# Mutating a minibinder against a HicB-like antitoxin

The target is a HicB-like antitoxin domain-containing protein from Companilactobacillus, possibly just one domain of it.

Target sequence: MKAVYPIIMRNCKRNYYPYFIDIPDFDISLHAEDPYSGMQAARHRIVDEIDMLAENGKNIPRSNYIIPTSYQADIITLVDVDTNEFYNEKFEHENERHLSYN

Starting minibinder: SETQRLFEAAAEKAFELGLPRQKGFWFKLDGDDFVVNANGREYRFRLAERSPEAVEAAMEEVARRLQ

This is the structural model for those sequences.
Amino acid sequence: MKAVYPIIMRNCKRNYYPYFIDIPDFDISLHAEDPYSGMQAARHRIVDEIDMLAENGKNIPRSNYIIPTSYQADIITLVDVDTNEFYNEKFEHENERHLSYN
Amino acid sequence: SETQRLFEAAAEKAFELGLPRQKGFWFKLDGDDFVVNANGREYRFRLAERSPEAVEAAMEEVARRLQ
């Protein structure tokens, strides 16, 4: 599956992981050290979320090309995702037996 | 938006608690559940209401459990 989603990045001026990143179509937030790693983390997190939604028979947000204008942000950009592109990385995670909290 | 307000409160609390230092830190809303991932663990909190106080309390509990 190929799709495009906006992400919103703001530098929170902290000494570590200063970029706060919103992914509004999925109601997900994450942090990063810099914009490049933030975009990569966002792409992976979106693919993981899409795969979870599909496995549970839930609706997957359609591509969204609209740049939100109401955000206080340093960077607003679009990221492209392809769930087939990350298949091997996802398979490796499952083989490492990731667990939910107790 | 309501979600943006909640996430700003959650992010501010997370920074206060040092949570972004944890490996793979992220959070999301999943219907009425607020979900936080930190240090390979996923914590899920049912929200009785979508309020800054509720997500802030969830972050405090995550920090406590990670000690």
């Amino acid at each position: 599956m190929k799709a495009v989603y906006p992400i919103i990045m703001r530098n929170c001026k902290r000494n570590y992981y200063p970029y706060f990143i919103d992914i509004p179509d999925f109601d997900i937030s994450l942090h990063a050290e810099d914009p490049y790693s933030g975009m990569q983390a966002a792409r992976h997190r979106i693919v993981d979320e899409i795969d979870m939604l599909a496995e549970n028979g839930k609706n997957i947000p359609r591509s969204n090309y609209i740049i939100p204008t109401s955000y206080q942000a340093d960077i607003i950009t679009l990221v492209d995702v392809d769930t087939n592109e990350f298949y091997n990385e996802k398979f490796e995670h499952e083989n490492e037996r990731h667990l939910s909290y107790n | 938006s309501e979600t943006q307000r909640l996430f700003e409160a959650a992010a501010e609390k997370a920074f206060e608690l040092g949570l972004p230092r944890q490996k793979g830190f992220w959070f999301k809303l999943d219907g009425d559940d607020f979900v936080v991932n930190a240090n390979g663990r996923e914590y899920r909190f049912r929200l009785a209401e979508r309020s800054p106080e509720a997500v802030e309390a969830a972050m405090e509990e995550v920090a406590r459990r990670l000690q």

Every structure and change in binding described here comes from computation, not experiment.

## The binder's first helix, loop and strand

Q: What does E12D+R44Y do to the starting design?

A: It is predicted to impair binding severely. The binder's Glu12, on helix 1, forms a salt bridge with target Arg14, while its Arg44, on strand 3, has no lasting target contact. The model cannot place this candidate reliably. Aspartate may be too short for the bridge, but either mutation could be responsible.

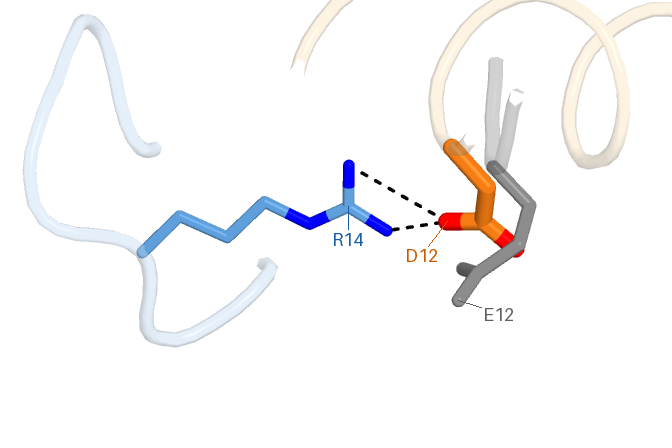
E12D near target Arg14, with the old side chain gray, the new one orange and target residues blue. These views use one predicted model apiece and draw its polar contacts as dashes; the text counts only contacts that most of the models share.

Q: How does P20Y+W26V fare?

A: This candidate is a much poorer predicted binder. The binder's loop residue Pro20 rests against target Tyr16 and His31, and its Trp26, on strand 1, lies against target Leu30 and Arg45. With both replaced, the binding position becomes uncertain. Losing proline's rigidity or tryptophan's broad surface could be the cause.

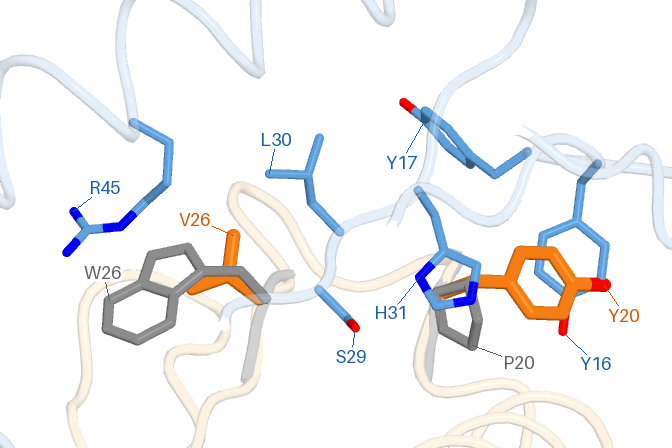
P20Y+W26V, with target Tyr16, His31, Leu30 and Arg45.

## Where the two backbones meet

Q: What happens with F27I+M59L?

A: The pair is predicted to improve binding. On the binder's strand 1, Phe27 touches target Phe20 and Ser29; Ile27 gives up that packing but keeps the backbone hydrogen bond to Ser29. Position 59, on helix 2, has no steady target contact before or after.

Elsewhere, binder Phe15 gains target Pro18 and binder Pro20 gains target Tyr17, while binder Asp30 loses its salt bridge to target Lys58. Both mutations carry forward into the parent sequence, the best design so far and the base for further changes.

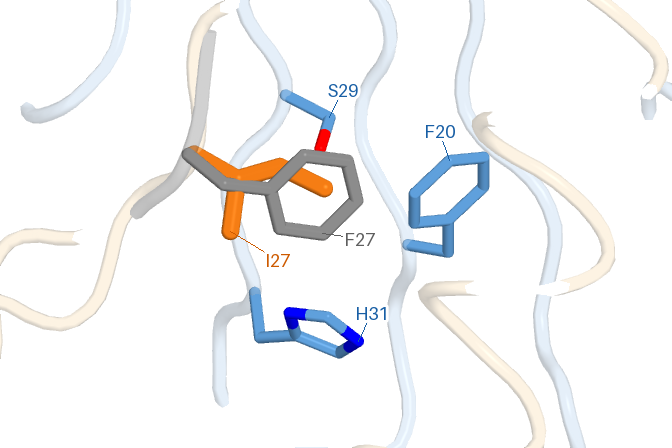
F27I, with target Phe20, Ser29 and His31.

Q: What if I27F restores the phenylalanine, leaving Leu59 in place?

A: Binding becomes far less likely, by the model. Phe27 touches target Ser29, but the backbone hydrogen bond disappears and the binder shifts. Binder Phe25 loses target His31, and binder Lys28 no longer nestles against target Glu49.

So isoleucine matters, at least alongside Leu59. Its branched side chain favors strand geometry, which may help the backbones pair.

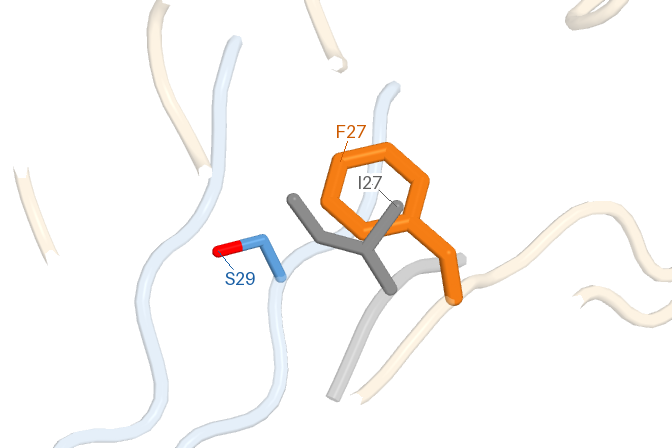
I27F beside target Ser29.

Q: How does L29I compare, further along the same strand?

A: It is a far poorer predicted binder than the parent sequence. The binder's Leu29 makes a backbone hydrogen bond with target Asp27, whereas Ile29 has no consistent target contact and the binder moves. Branching next to the backbone may fit badly here, despite suiting position 27.

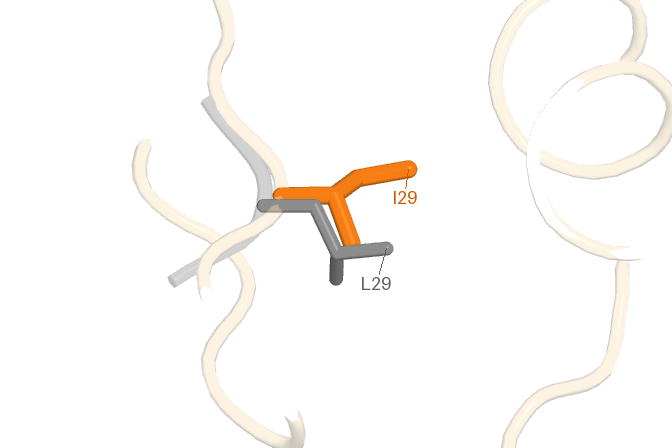
L29I, with no target residue near enough to draw.

Q: What comes of E8Q+D30E?

A: The model makes this candidate much less likely to bind and finds no dependable placement for it. The binder's Glu8, on helix 1, has no persistent target contact, and its Asp30, on strand 1, only grazes target Lys58. These contacts explain little, and neither mutation can be singled out.

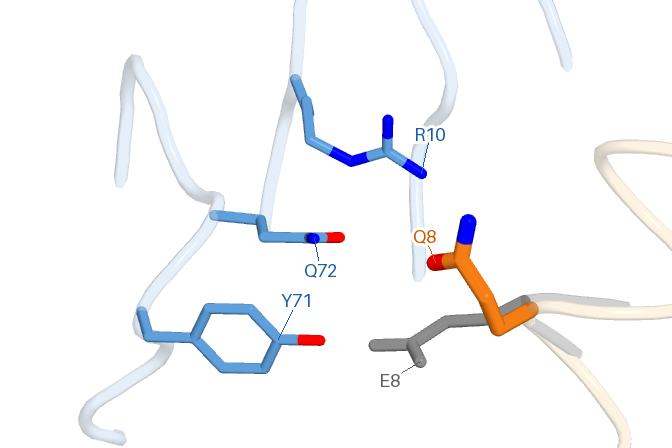
E8Q, with target Arg10, Tyr71 and Gln72.

## The aromatic contacts and their surroundings

Q: What is the effect of F15I?

A: It is predicted to impair binding greatly. From helix 1, the binder's Phe15 fits among target Cys12, Arg14, Tyr17, Pro18 and His31. With isoleucine, the arrangement of the complex is uncertain. A smaller, branched side chain probably cannot cover this patch as a flat ring does.

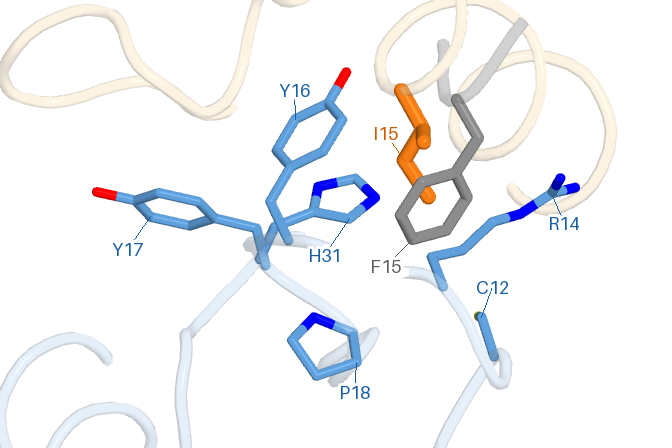
F15I among target Cys12, Arg14, Tyr16, Tyr17, Pro18 and His31.

Q: What about W26Q?

A: The result is a much poorer predicted binder, with no trustworthy docked position. The binder's Trp26 lies against target Leu30 and Arg45. Tryptophan suits both a greasy neighbor and an arginine, and glutamine likely offers too little surface. This fits the earlier result with valine, although that candidate also changes Pro20.

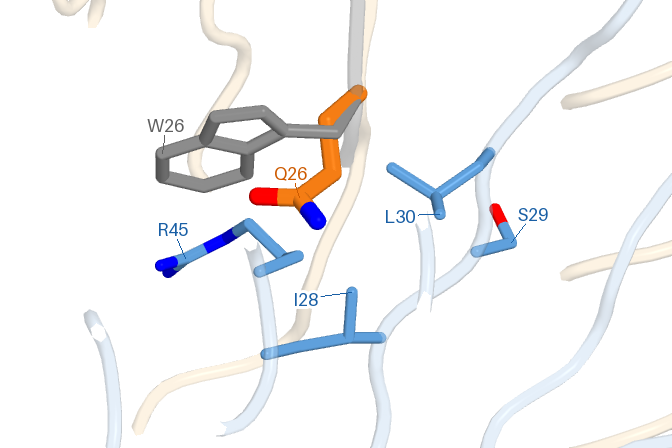
W26Q, with target Ile28, Ser29, Leu30 and Arg45.

Q: How does the strand respond to L29N?

A: Binding is far less likely, by the model. The binder's Asn29 keeps the backbone hydrogen bond to target Asp27 and also presses against that residue, while binder Phe15 picks up target Tyr16.

The contacts do not explain the drop. Since isoleucine also fares badly, leucine's particular shape and greasiness may support the binder's own fold.

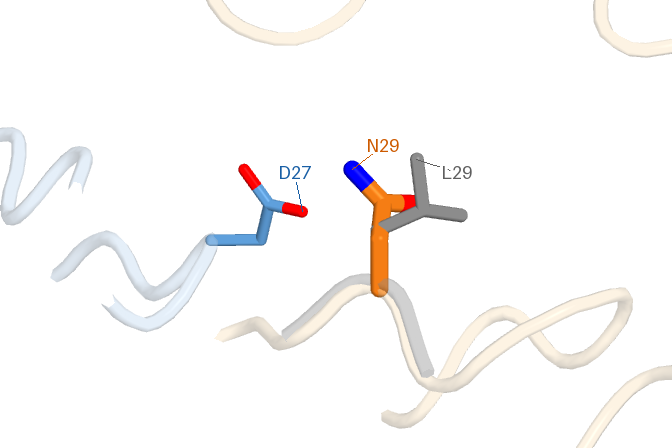
L29N beside target Asp27.

Q: What does E8G do on helix 1?

A: It is predicted to impair binding sharply, and the model cannot settle on a complex. The binder's Glu8 has no steady target contact to lose. Glycine may weaken the helix, but the earlier glutamine candidate leaves open that the negative charge matters too.

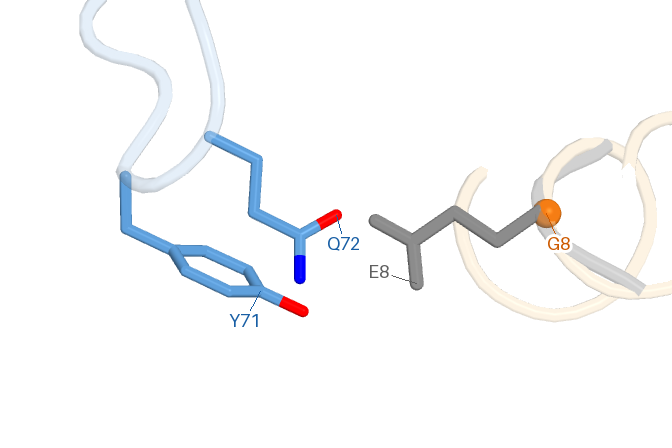
E8G near target Tyr71 and Gln72.

Q: In the binder's loop, how does F25L fare?

A: This candidate is much less likely to bind, by the model. The binder's Phe25 sits against target His31, and with leucine no reliable binding position emerges. Leucine is still hydrophobic, but may be a poor substitute for a contact between rings.

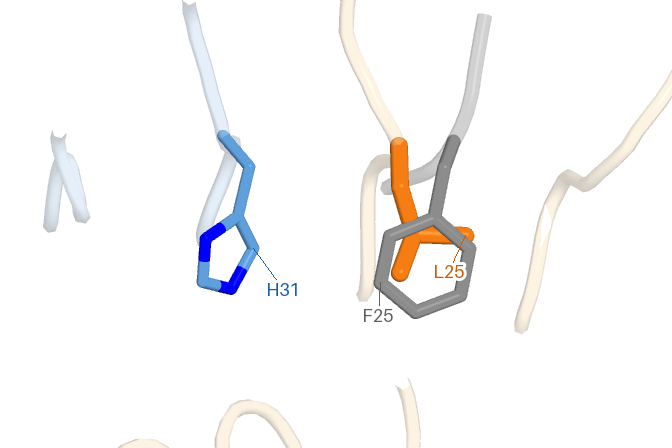
F25L beside target His31.

Q: And F25W, at the same position?

A: It too is a far poorer predicted binder, with an uncertain placement. Tryptophan keeps the aromatic character of binder Phe25 but adds bulk near target His31. Together with the leucine result, this suggests a site that needs phenylalanine's size and shape.

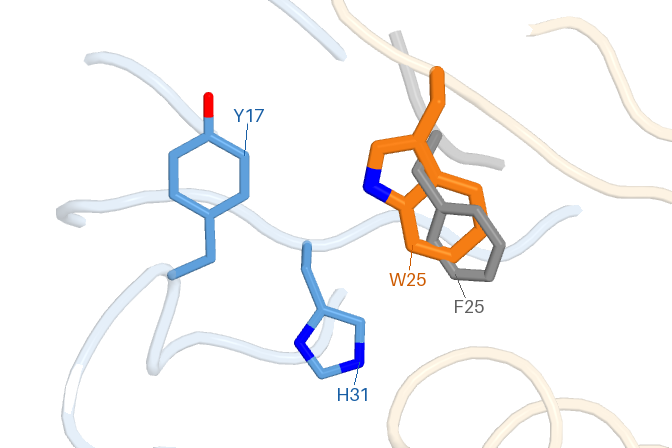
F25W, with target Tyr17 and His31.

## Charged and polar positions

Q: What happens with E12I?

A: The mutation is predicted to impair binding heavily, leaving the binder's position in doubt. Isoleucine cannot form the salt bridge that binder Glu12 makes with target Arg14. Both charge and reach may count, though the aspartate evidence comes only from a double mutation.

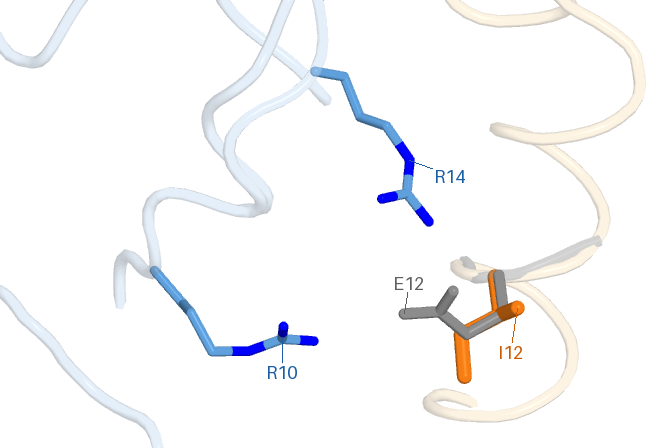
E12I, with target Arg10 and Arg14.

Q: How does Q22E change things?

A: It makes binding far less likely, by the model, and yields no convincing complex. The binder's Gln22 sits in the loop without a lasting target contact, so the contacts offer no explanation for the cost of this added charge.

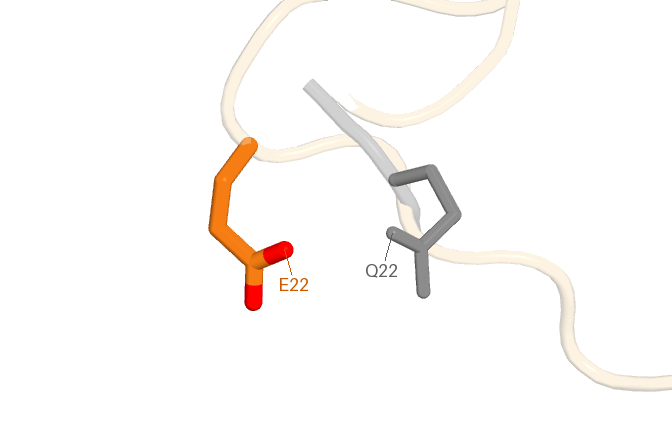
Q22E, with no target residue close enough to show.

Q: What does the charge reversal K28E do?

A: It gives a much poorer predicted binder that the model cannot dock with confidence. On strand 1, binder Lys28 lies against target Ile28 and forms a salt bridge with target Glu49, while sitting close to the like-charged Arg45. Glutamate might suit that arginine, but losing the bridge and repelling Glu49 probably outweigh any benefit.

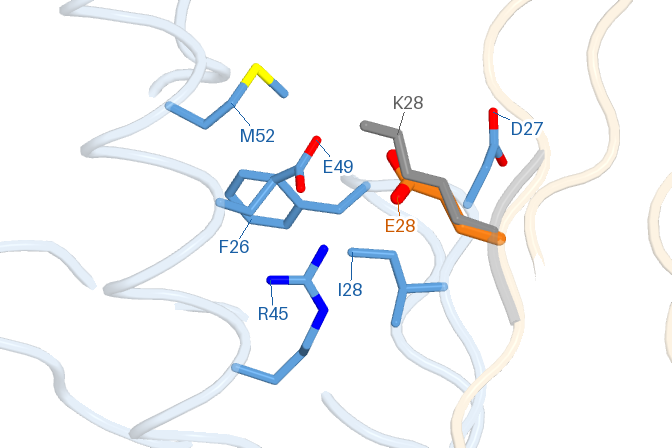
K28E, with target Ile28, Arg45 and Glu49.

Q: What is the effect of F7K?

A: It is predicted to improve binding. On helix 1, binder Phe7 touches target Asp27, Ile28 and Ser29. Lys7 instead lies against target Asp22 and Asp27 and forms salt bridges with both, while binder Trp26 loses target Leu30.

A flexible, positive side chain appears to suit this acidic patch better than a neutral ring. F7K joins the parent sequence.

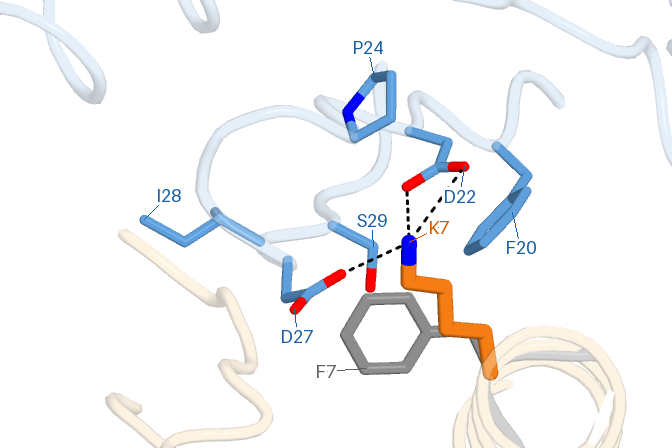
F7K, with target Asp22, Asp27, Ile28 and Ser29.

## The patch around target Tyr17

Q: How does F15Y fare?

A: This candidate is a better predicted binder than the parent sequence. Like Phe15, the binder's Tyr15 contacts target Cys12, Arg14, Tyr16, Tyr17 and His31, and its backbone hydrogen-bonds to Tyr16. It loses the packing against target Pro18, but its hydroxyl adds hydrogen bonds to the backbone of Tyr17 and Pro18.

Tyrosine keeps the ring that isoleucine lacks and adds a polar anchor, which plausibly explains the gain. F15Y is kept.

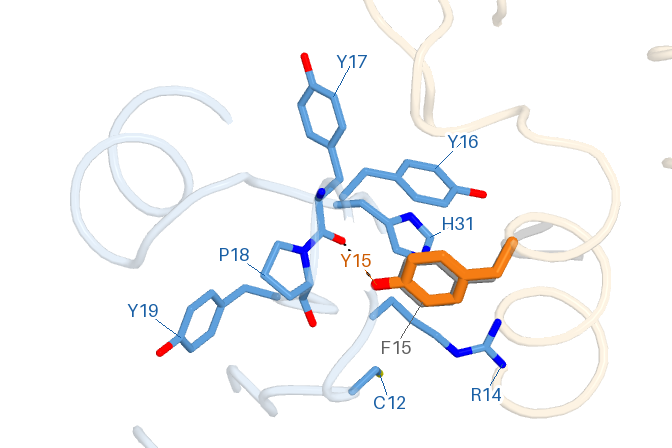
F15Y among target Cys12, Arg14, Tyr16, Tyr17, Pro18 and His31.

## What this target wants from a binder

The best design carries F7K+F15Y+F27I+M59L. It is a far better predicted binder than the starting design, and its modelled interface is confident.

Final sequence: SETQRLKEAAAEKAYELGLPRQKGFWIKLDGDDFVVNANGREYRFRLAERSPEAVEAALEEVARRLQ

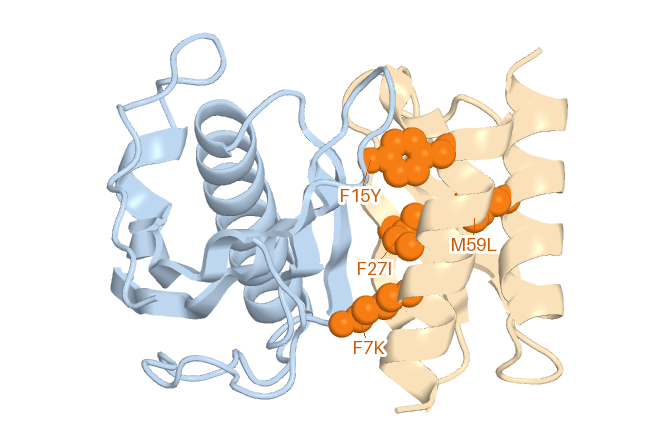
The final complex, with the target pale blue, the binder pale orange and side chains that differ from the start as orange spheres.

The predictions favor a binder strand that pairs with the target's backbone, with binder Ile27 bonded to target Ser29 and binder Leu29 to target Asp27. Side chain choice matters even at these backbone contacts.

They also favor matched charges: binder Lys7 with target Asp22 and Asp27, binder Glu12 with target Arg14, and binder Lys28 with target Glu49.

The preferred rings are binder Tyr15, reaching the backbone of target Tyr17 and Pro18, binder Phe25 against target His31, and binder Trp26 against target Arg45. The binder's Gln4, Ala11, Pro20 and Arg21 complete the modelled interface, though none is tested alone.

The predictions disfavor replacing those rings with smaller, nonaromatic side chains, enlarging Phe25, swapping Leu29 for isoleucine or asparagine, and removing or reversing a paired charge. Even binder Glu8 and Gln22, which make no steady target contact, call for caution: glycine at the first and glutamate at the second are each predicted to impair binding severely.